The target was the C-terminal domain of transcriptional coactivator p15 (PC4), as found in a protein from an unclassified Candidatus Altiarchaeales archaeon. Its binding site was mostly strands and a few loops, mixing aromatic and charged side chains. The binder was an antibody Fv.

Target sequence: MEYETIKSEYVEYGQNKFLEVSKKKVMPDDTVFYNISKGYYTPEGDRRYQRSIGFPEEKKIVEDLIEKLQAILQD

Starting design: VH: QVQLQQSGTELKKPGASVKISCKATGYKFLSYIIEWIKQRPGHGLEWIGEILPLDGDTNYNENFKGKATFTANTSSNTVYMQLSSLTSEDSAVYYCARGSEHGYFAYWGQGTLVTVSA VL: DIVMTQSQKFMSTSVGDRVSVTCKASQNYIEEVAWYQEKPGQSPKTLIYSVSNRFSGVPDRFTGSASGTDFTLTITNVQSEDLAEYFCQQYFSDPLTFGGGTKLEIK

Folding the sequences together gives this model.
Amino acid sequence: MEYETIKSEYVEYGQNKFLEVSKKKVMPDDTVFYNISKGYYTPEGDRRYQRSIGFPEEKKIVEDLIEKLQAILQD
Amino acid sequence: QVQLQQSGTELKKPGASVKISCKATGYKFLSYIIEWIKQRPGHGLEWIGEILPLDGDTNYNENFKGKATFTANTSSNTVYMQLSSLTSEDSAVYYCARGSEHGYFAYWGQGTLVTVSA
Amino acid sequence: DIVMTQSQKFMSTSVGDRVSVTCKASQNYIEEVAWYQEKPGQSPKTLIYSVSNRFSGVPDRFTGSASGTDFTLTITNVQSEDLAEYFCQQYFSDPLTFGGGTKLEIK
Repeated sequence: MEYETIKSEYVEYGQNKFLEVSKKKVMPDDTVFYNISKGYYTPEGDRRYQRSIGFPEEKKIVEDLIEKLQAILQD
Repeated sequence: QVQLQQSGTELKKPGASVKISCKATGYKFLSYIIEWIKQRPGHGLEWIGEILPLDGDTNYNENFKGKATFTANTSSNTVYMQLSSLTSEDSAVYYCARGSEHGYFAYWGQGTLVTVSA
Repeated sequence: DIVMTQSQKFMSTSVGDRVSVTCKASQNYIEEVAWYQEKPGQSPKTLIYSVSNRFSGVPDRFTGSASGTDFTLTITNVQSEDLAEYFCQQYFSDPLTFGGGTKLEIK
């Protein structure tokens, strides 16, 4: 079982932290899913991954997540 | 060669505290998380939490919040775990382990036996 | 919490055999699975990470695989030095959790 990253985007925060938002495919059955990972940069600039949350490739999940994030920003 | 050298066996009474050290050599100390693991005799392994020496950021298993506290000394390449308010439930072997580029535990210390008895 | 279940606590085998240690995760979408070996009187050592990647210095007779939520460590051509307890572990999400262990005995 292998994973392929199709696309990734990064949110940088703090002095050395990131969130990675990615679309991945699990091989060999080619199931596509979304992933959010947290990690940090080493002093050399290399990425180190800590934890992840994966969820199915469903547009409604992404739309709901965006809506809920927008809702908590109001406070 | 990566090596994690832990402090020696501890004999403690209930209510005391203990501080276990883990000295790292053979790699870039700031570039890797240090993990702490509890192993009770005859039982499995339990993750206590972790510390990133680069910035001192810590992350605790909820079951160990208030019990365990991690610190790092970057000048001596050493991390510490303090266990407070010891009970017999805290009697165990405690391991430090170096994280990896991918988050698994790459290298393990030799373990520190803590025994808590009246 | 993700529960990692090793249903076989003890296994017995002979030198030269093939043995498989199993571990079941309580949820899907976990690629962050490792296997550790703890020999008598020694601290754990890393065997496998990311389901199937061997850690540096680990003999190729150790292989990892997965099907859905079922993870397997396979040891081919078992050697007497493989006498150990084997633990699976997920490092996908907090809290990090281990399987209960499988003790492998060699005749």

All structures and outcomes here were computed, and none was confirmed by experiment. Numbering runs sequentially along each chain. Binder residues are labelled VH or VL, and unlabelled residues belong to the target.

At the start, VH covered the target's Y40 and the neighbouring loop, while VL lay against Y3, S52 and I53. Acidic binder residues paired with K17, K24 and R51. Each variant was built on the working design, the best so far, and compared with it.

## Variant 1: VH Y32R + VL S93T

With VH Y32R + VL S93T installed, predicted binding was about the same. In CDR-H1, a tyrosine that grazed Y40 and R48 became an arginine, bringing like charge near R48. In CDR-L3, threonine turned a faint contact into a hydrogen bond with the S52 backbone, while VH's hold on E44 thinned elsewhere. Gains and losses may have cancelled, and the starting design stayed.

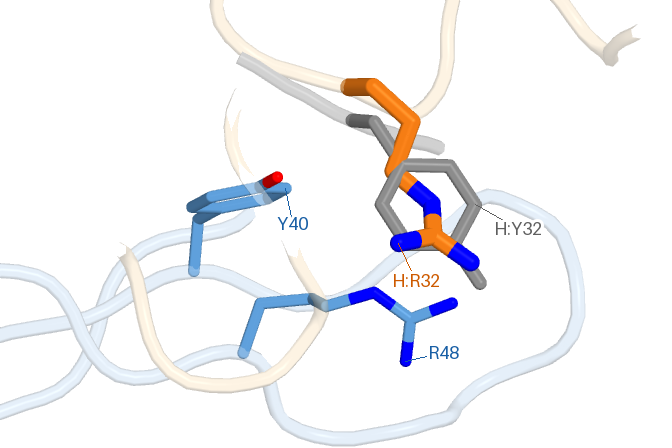
VH Y32R beside target Y40 and R48, with the old side chain gray, the new one orange and the target blue. The close-ups each come from a single predicted structure, whose polar contacts are dashed; some don't hold up in repeat predictions, and the text doesn't count them.

## Variant 2: VH L52W + VH E101Y

Against the working design, VH L52W + VH E101Y was predicted to be far worse. The CDR-H2 leucine had rested on Y40, and the CDR-H3 glutamate against R48. No reliable pose emerged, so crowding by the larger rings is only a possible cause. Both mutations were dropped.

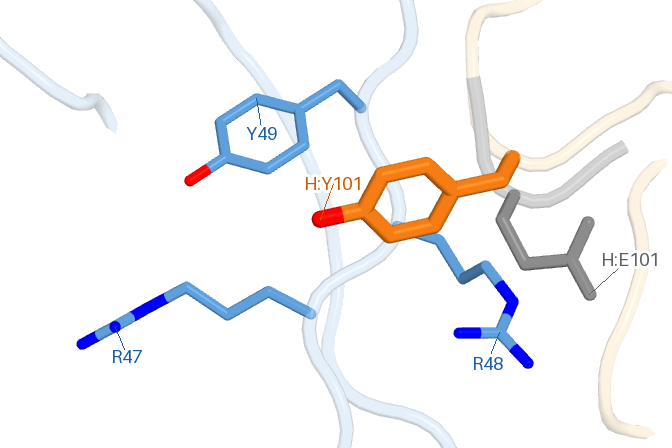
VH E101Y with target R47, R48 and Y49.

## Variant 3: VH D55W + VL L96Y

VH D55W + VL L96Y loosened the predicted grip and was discarded. The CDR-H2 aspartate had formed a salt bridge with K17, and the CDR-L3 leucine had leaned on R51. Lost charge or added bulk could have been responsible, but the new pose was too uncertain to say.

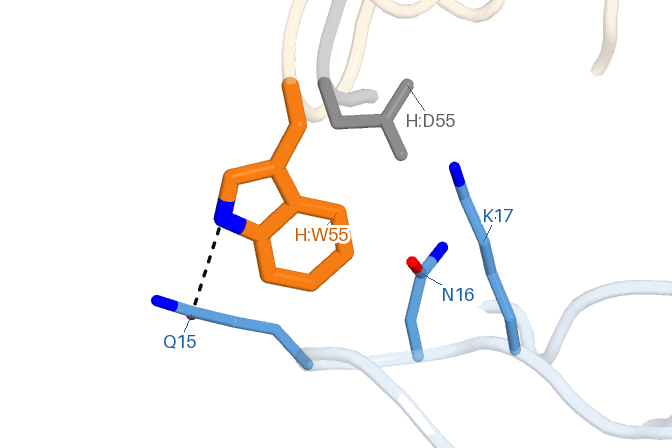
VH D55W with target Q15, N16 and K17.

## Variant 4: VL F92Y

Carrying VL F92Y, the binder was expected to bind like the working design. This CDR-L3 residue kept its backbone hydrogen bond to S52 and its contact with S52 and I53. Tyrosine, which adds a hydroxyl, also hydrogen-bonded to N35 and the G54 backbone. New bonds must repay the cost of displacing water, which may explain the tie. Phenylalanine stayed.

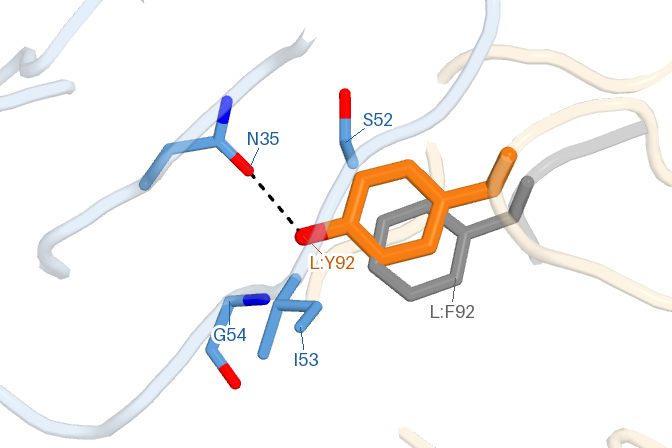
VL F92Y among target N35, S52, I53 and G54.

## Variant 5: VH S31A + VL S93I

The computed effect of VH S31A + VL S93I was weaker binding. The CDR-H1 serine had touched T42 and hydrogen-bonded to E44 and, through its backbone, Y40. VL S93 had only brushed R51 and S52. Both mutations removed a hydroxyl, but without a trustworthy pose neither could be singled out, and neither was kept.

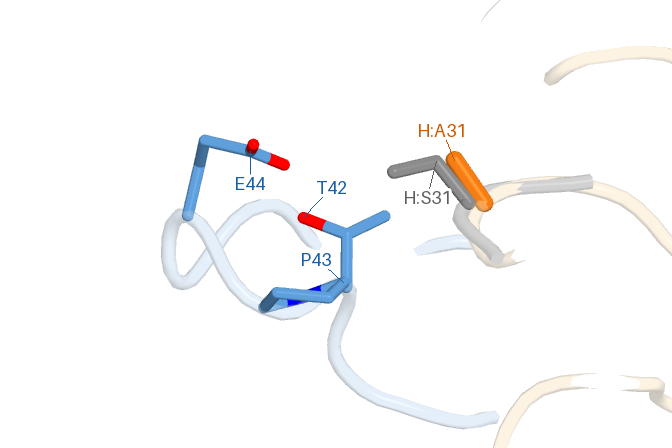
VH S31A beside target T42, P43 and E44.

## Variant 6: VH E101D

With VH E101D, the binder proved equivalent in the prediction. The shorter acid still lay against R48 and gained a backbone hydrogen bond with Y49, while VH K28 lost its packing with E44. Either acid seemed to suit the arginine, and glutamate remained.

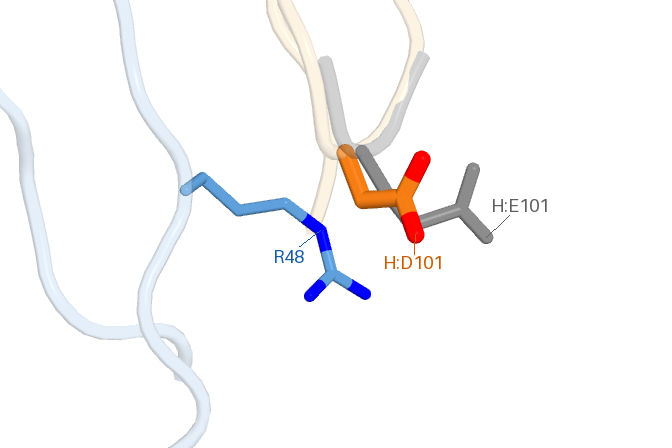
VH E101D next to target R48.

## Variant 7: VL E31D

VL E31D came out level with the working design in predicted binding. Like glutamate, the CDR-L1 aspartate sat against Y3 and formed a salt bridge with K24. The flexible lysine could presumably reach either acid. The mutation was not adopted.

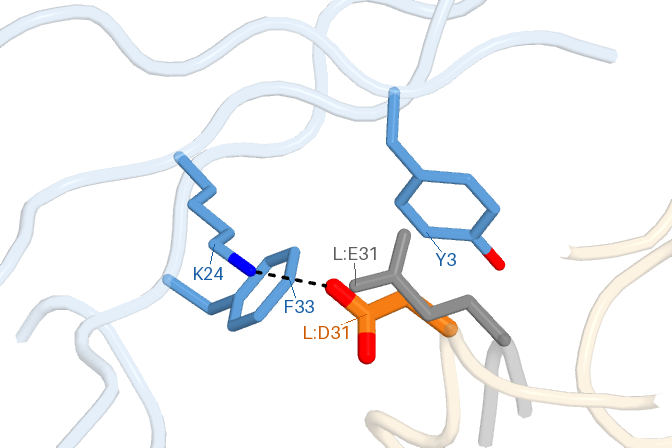
VL E31D with target Y3, K24 and F33.

## Variant 8: VH L30I

VH L30I left the modelled grip about as it was. Both isomers only skimmed P43 from CDR-H1, so their shape probably mattered little, although VH S31 lost its hydrogen bond to E44. Leucine was retained.

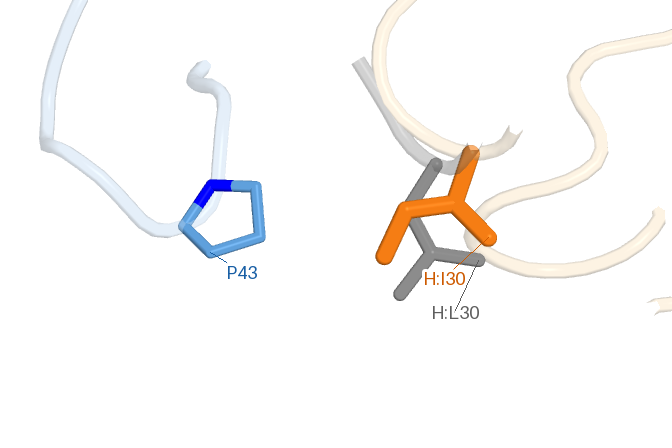
VH L30I near target P43.

## Variant 9: VH S31T + VH L54I

Carrying VH S31T + VH L54I, the binder was predicted to bind much as before. Threonine kept the T42 contact but traded serine's bonds to Y40 and E44 for a backbone bond to R48. In CDR-H2, isoleucine held P43 but lost N16, and VH K28 no longer nestled against E44. This edge of the site appeared to tolerate rearrangement. The working design stood.

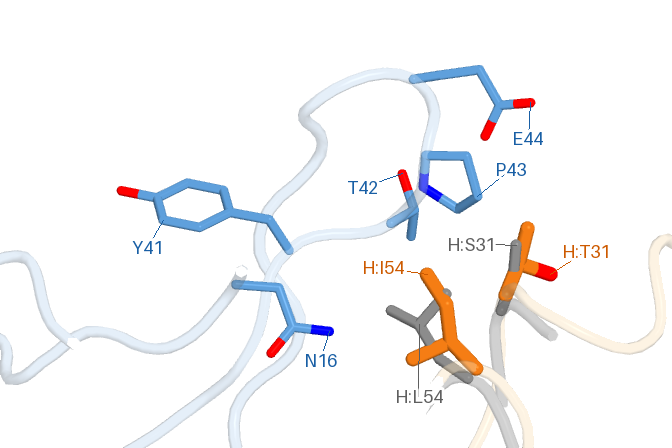
VH S31T + VH L54I with target N16, Y41, T42, P43 and E44.

## Variant 10: VH E50T + VH E101Y

Predicted binding fell with VH E50T + VH E101Y, and the pair was set aside. It removed CDR-H2's salt bridge to R51 and the acid beside R48, and the complex could not be placed with confidence. Stripping negative charge from beside these arginines was a plausible cause, though VH E101Y was never tested alone.

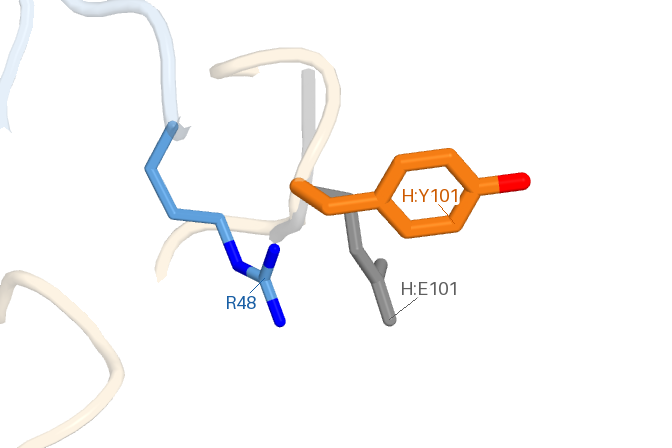
VH E101Y next to target R48.

## Variant 11: VH I33L + VL E31I

With VH I33L + VL E31I installed, the binder was predicted to be superior. In CDR-H1, leucine kept isoleucine's contacts with Y40 and Q50 but lacked its backbone bond to Y40. VL I31 gave up the K24 salt bridge and settled against F33 as well as Y3. Covering those rings may have been worth more than the ion pair, though the two mutations were not separated. Both entered the working design.

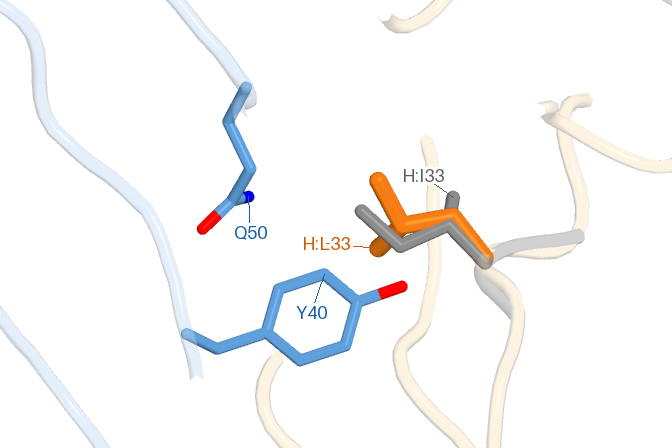
VH I33L against target Y40 and Q50.

## Variant 12: VH D57E + VL F92Y

VH D57E + VL F92Y outperformed the new working design in the prediction, and both were carried forward. The longer CDR-H2 acid preserved the salt bridge to K17. Tyrosine again added hydrogen bonds to N35 and the G54 backbone, while VH K28 lost its packing with E44. Since VL F92Y alone had been neutral earlier, the gain could have come from the glutamate, the pairing or the changed background.

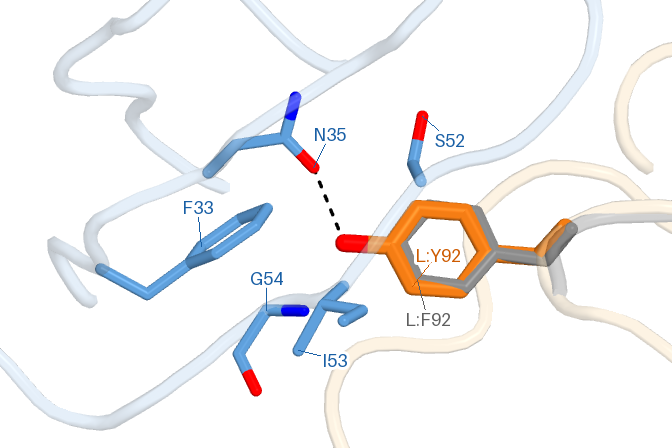
VL F92Y among target F33, N35, S52, I53 and G54.

## Variant 13: VH D55S + VL Y92R

VH D55S + VL Y92R slackened the computed grip. Serine lost the K17 salt bridge and found no stable partner. Arginine still bonded to N35 and S52 but lost G54. Nearby, VL I31 exchanged F33 for M1, VL Y29 left F55, and VL S93 lost its bond to the S52 backbone. Either mutation could have been costly, and both were rejected.

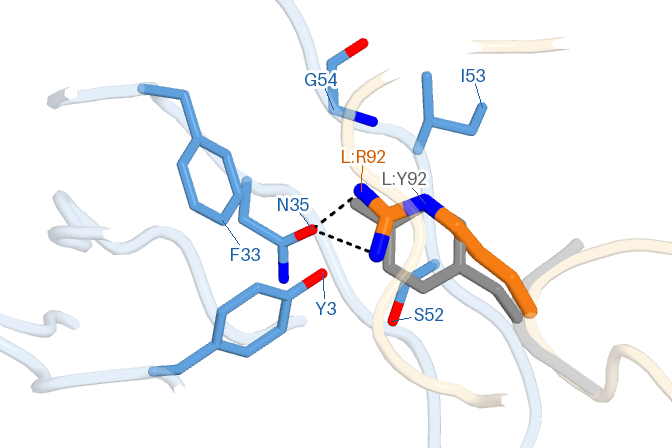
VL Y92R with target Y3, F33, N35, S52, I53 and G54.

## Variant 14: VH L33Q + VL Y92H

Carrying VH L33Q + VL Y92H, the binder was expected to bind worse. Glutamine stayed against Y40 and Q50 and added hydrogen bonds to both, while VH S31 and VH Y32 engaged R48. The smaller histidine gained a bond to the S52 backbone as VL S93 lost its own, and it no longer reached N35 or G54. The new polar contacts apparently did not make up for replacing leucine and tyrosine, so those stayed.

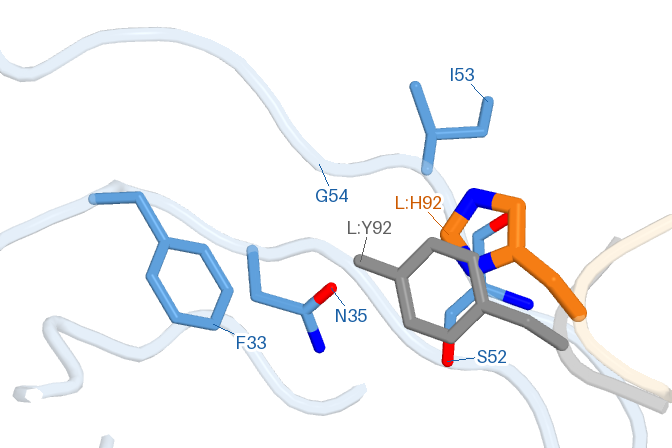
VL Y92H with target F33, N35, S52, I53 and G54.

## Variant 15: VL L96V

The effect of VL L96V was a large improvement in predicted binding, and it was kept. Leucine and valine both rested against R51, so the contacts did not explain the gain. A smaller side chain may have given the arginine room to settle between VH E50 and VL D94. That would fit the setback with the bulky VL L96Y, although that mutation had a partner.

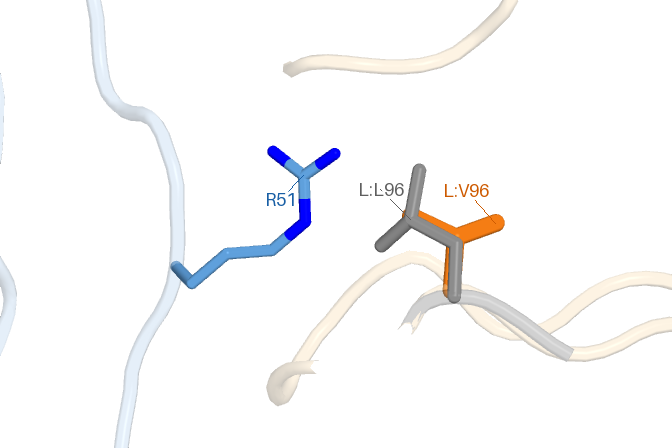
VL L96V against target R51.

## What the target wanted

The best design carried VH I33L + VH D57E + VL E31I + VL F92Y + VL L96V. It was predicted to bind far better than the start, with a confidently modelled interface.

Final design: VH: QVQLQQSGTELKKPGASVKISCKATGYKFLSYLIEWIKQRPGHGLEWIGEILPLDGETNYNENFKGKATFTANTSSNTVYMQLSSLTSEDSAVYYCARGSEHGYFAYWGQGTLVTVSA VL: DIVMTQSQKFMSTSVGDRVSVTCKASQNYIIEVAWYQEKPGQSPKTLIYSVSNRFSGVPDRFTGSASGTDFTLTITNVQSEDLAEYFCQQYYSDPVTFGGGTKLEIK

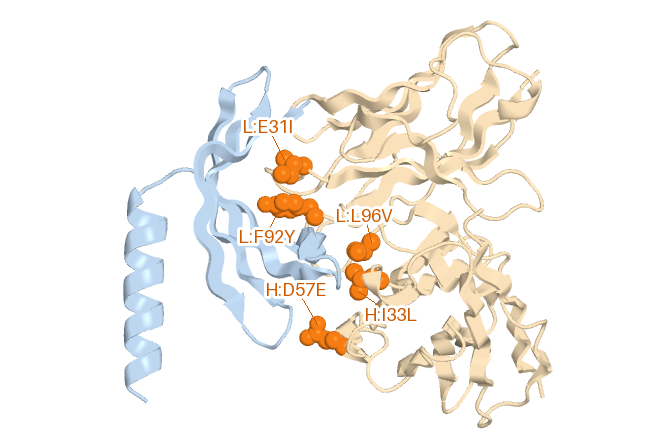
The final complex, with the target pale blue, the binder pale orange and the changed side chains as orange spheres.

The predictions favored acids facing the target's basic residues: VH D55 and VH E57 at K17, VH E50 and VL D94 at R51, and either acid at VH 101 beside R48. K24 was the exception, as its salt bridge could be given up.

They also favored aliphatic side chains against aromatic ones, with leucines at VH 33 and VH 52 on Y40 and isoleucine at VL 31 on Y3 and F33. VL 92 suited a large aromatic ring along S52 to G54, with tyrosine also reaching N35. The clearest single preference was for the smaller valine at VL 96 beside R51.

Conservative changes around P43 and E44 made little predicted difference. The changes to avoid, all tested only in pairs, were large rings at VH 52, VH 55, VH 101 or VL 96, loss of the acids at VH 50 or VH 55, and arginine or histidine at VL 92. The same caution applied to glutamine at VH 33 and to removing the hydroxyls at VH 31 and VL 93 together.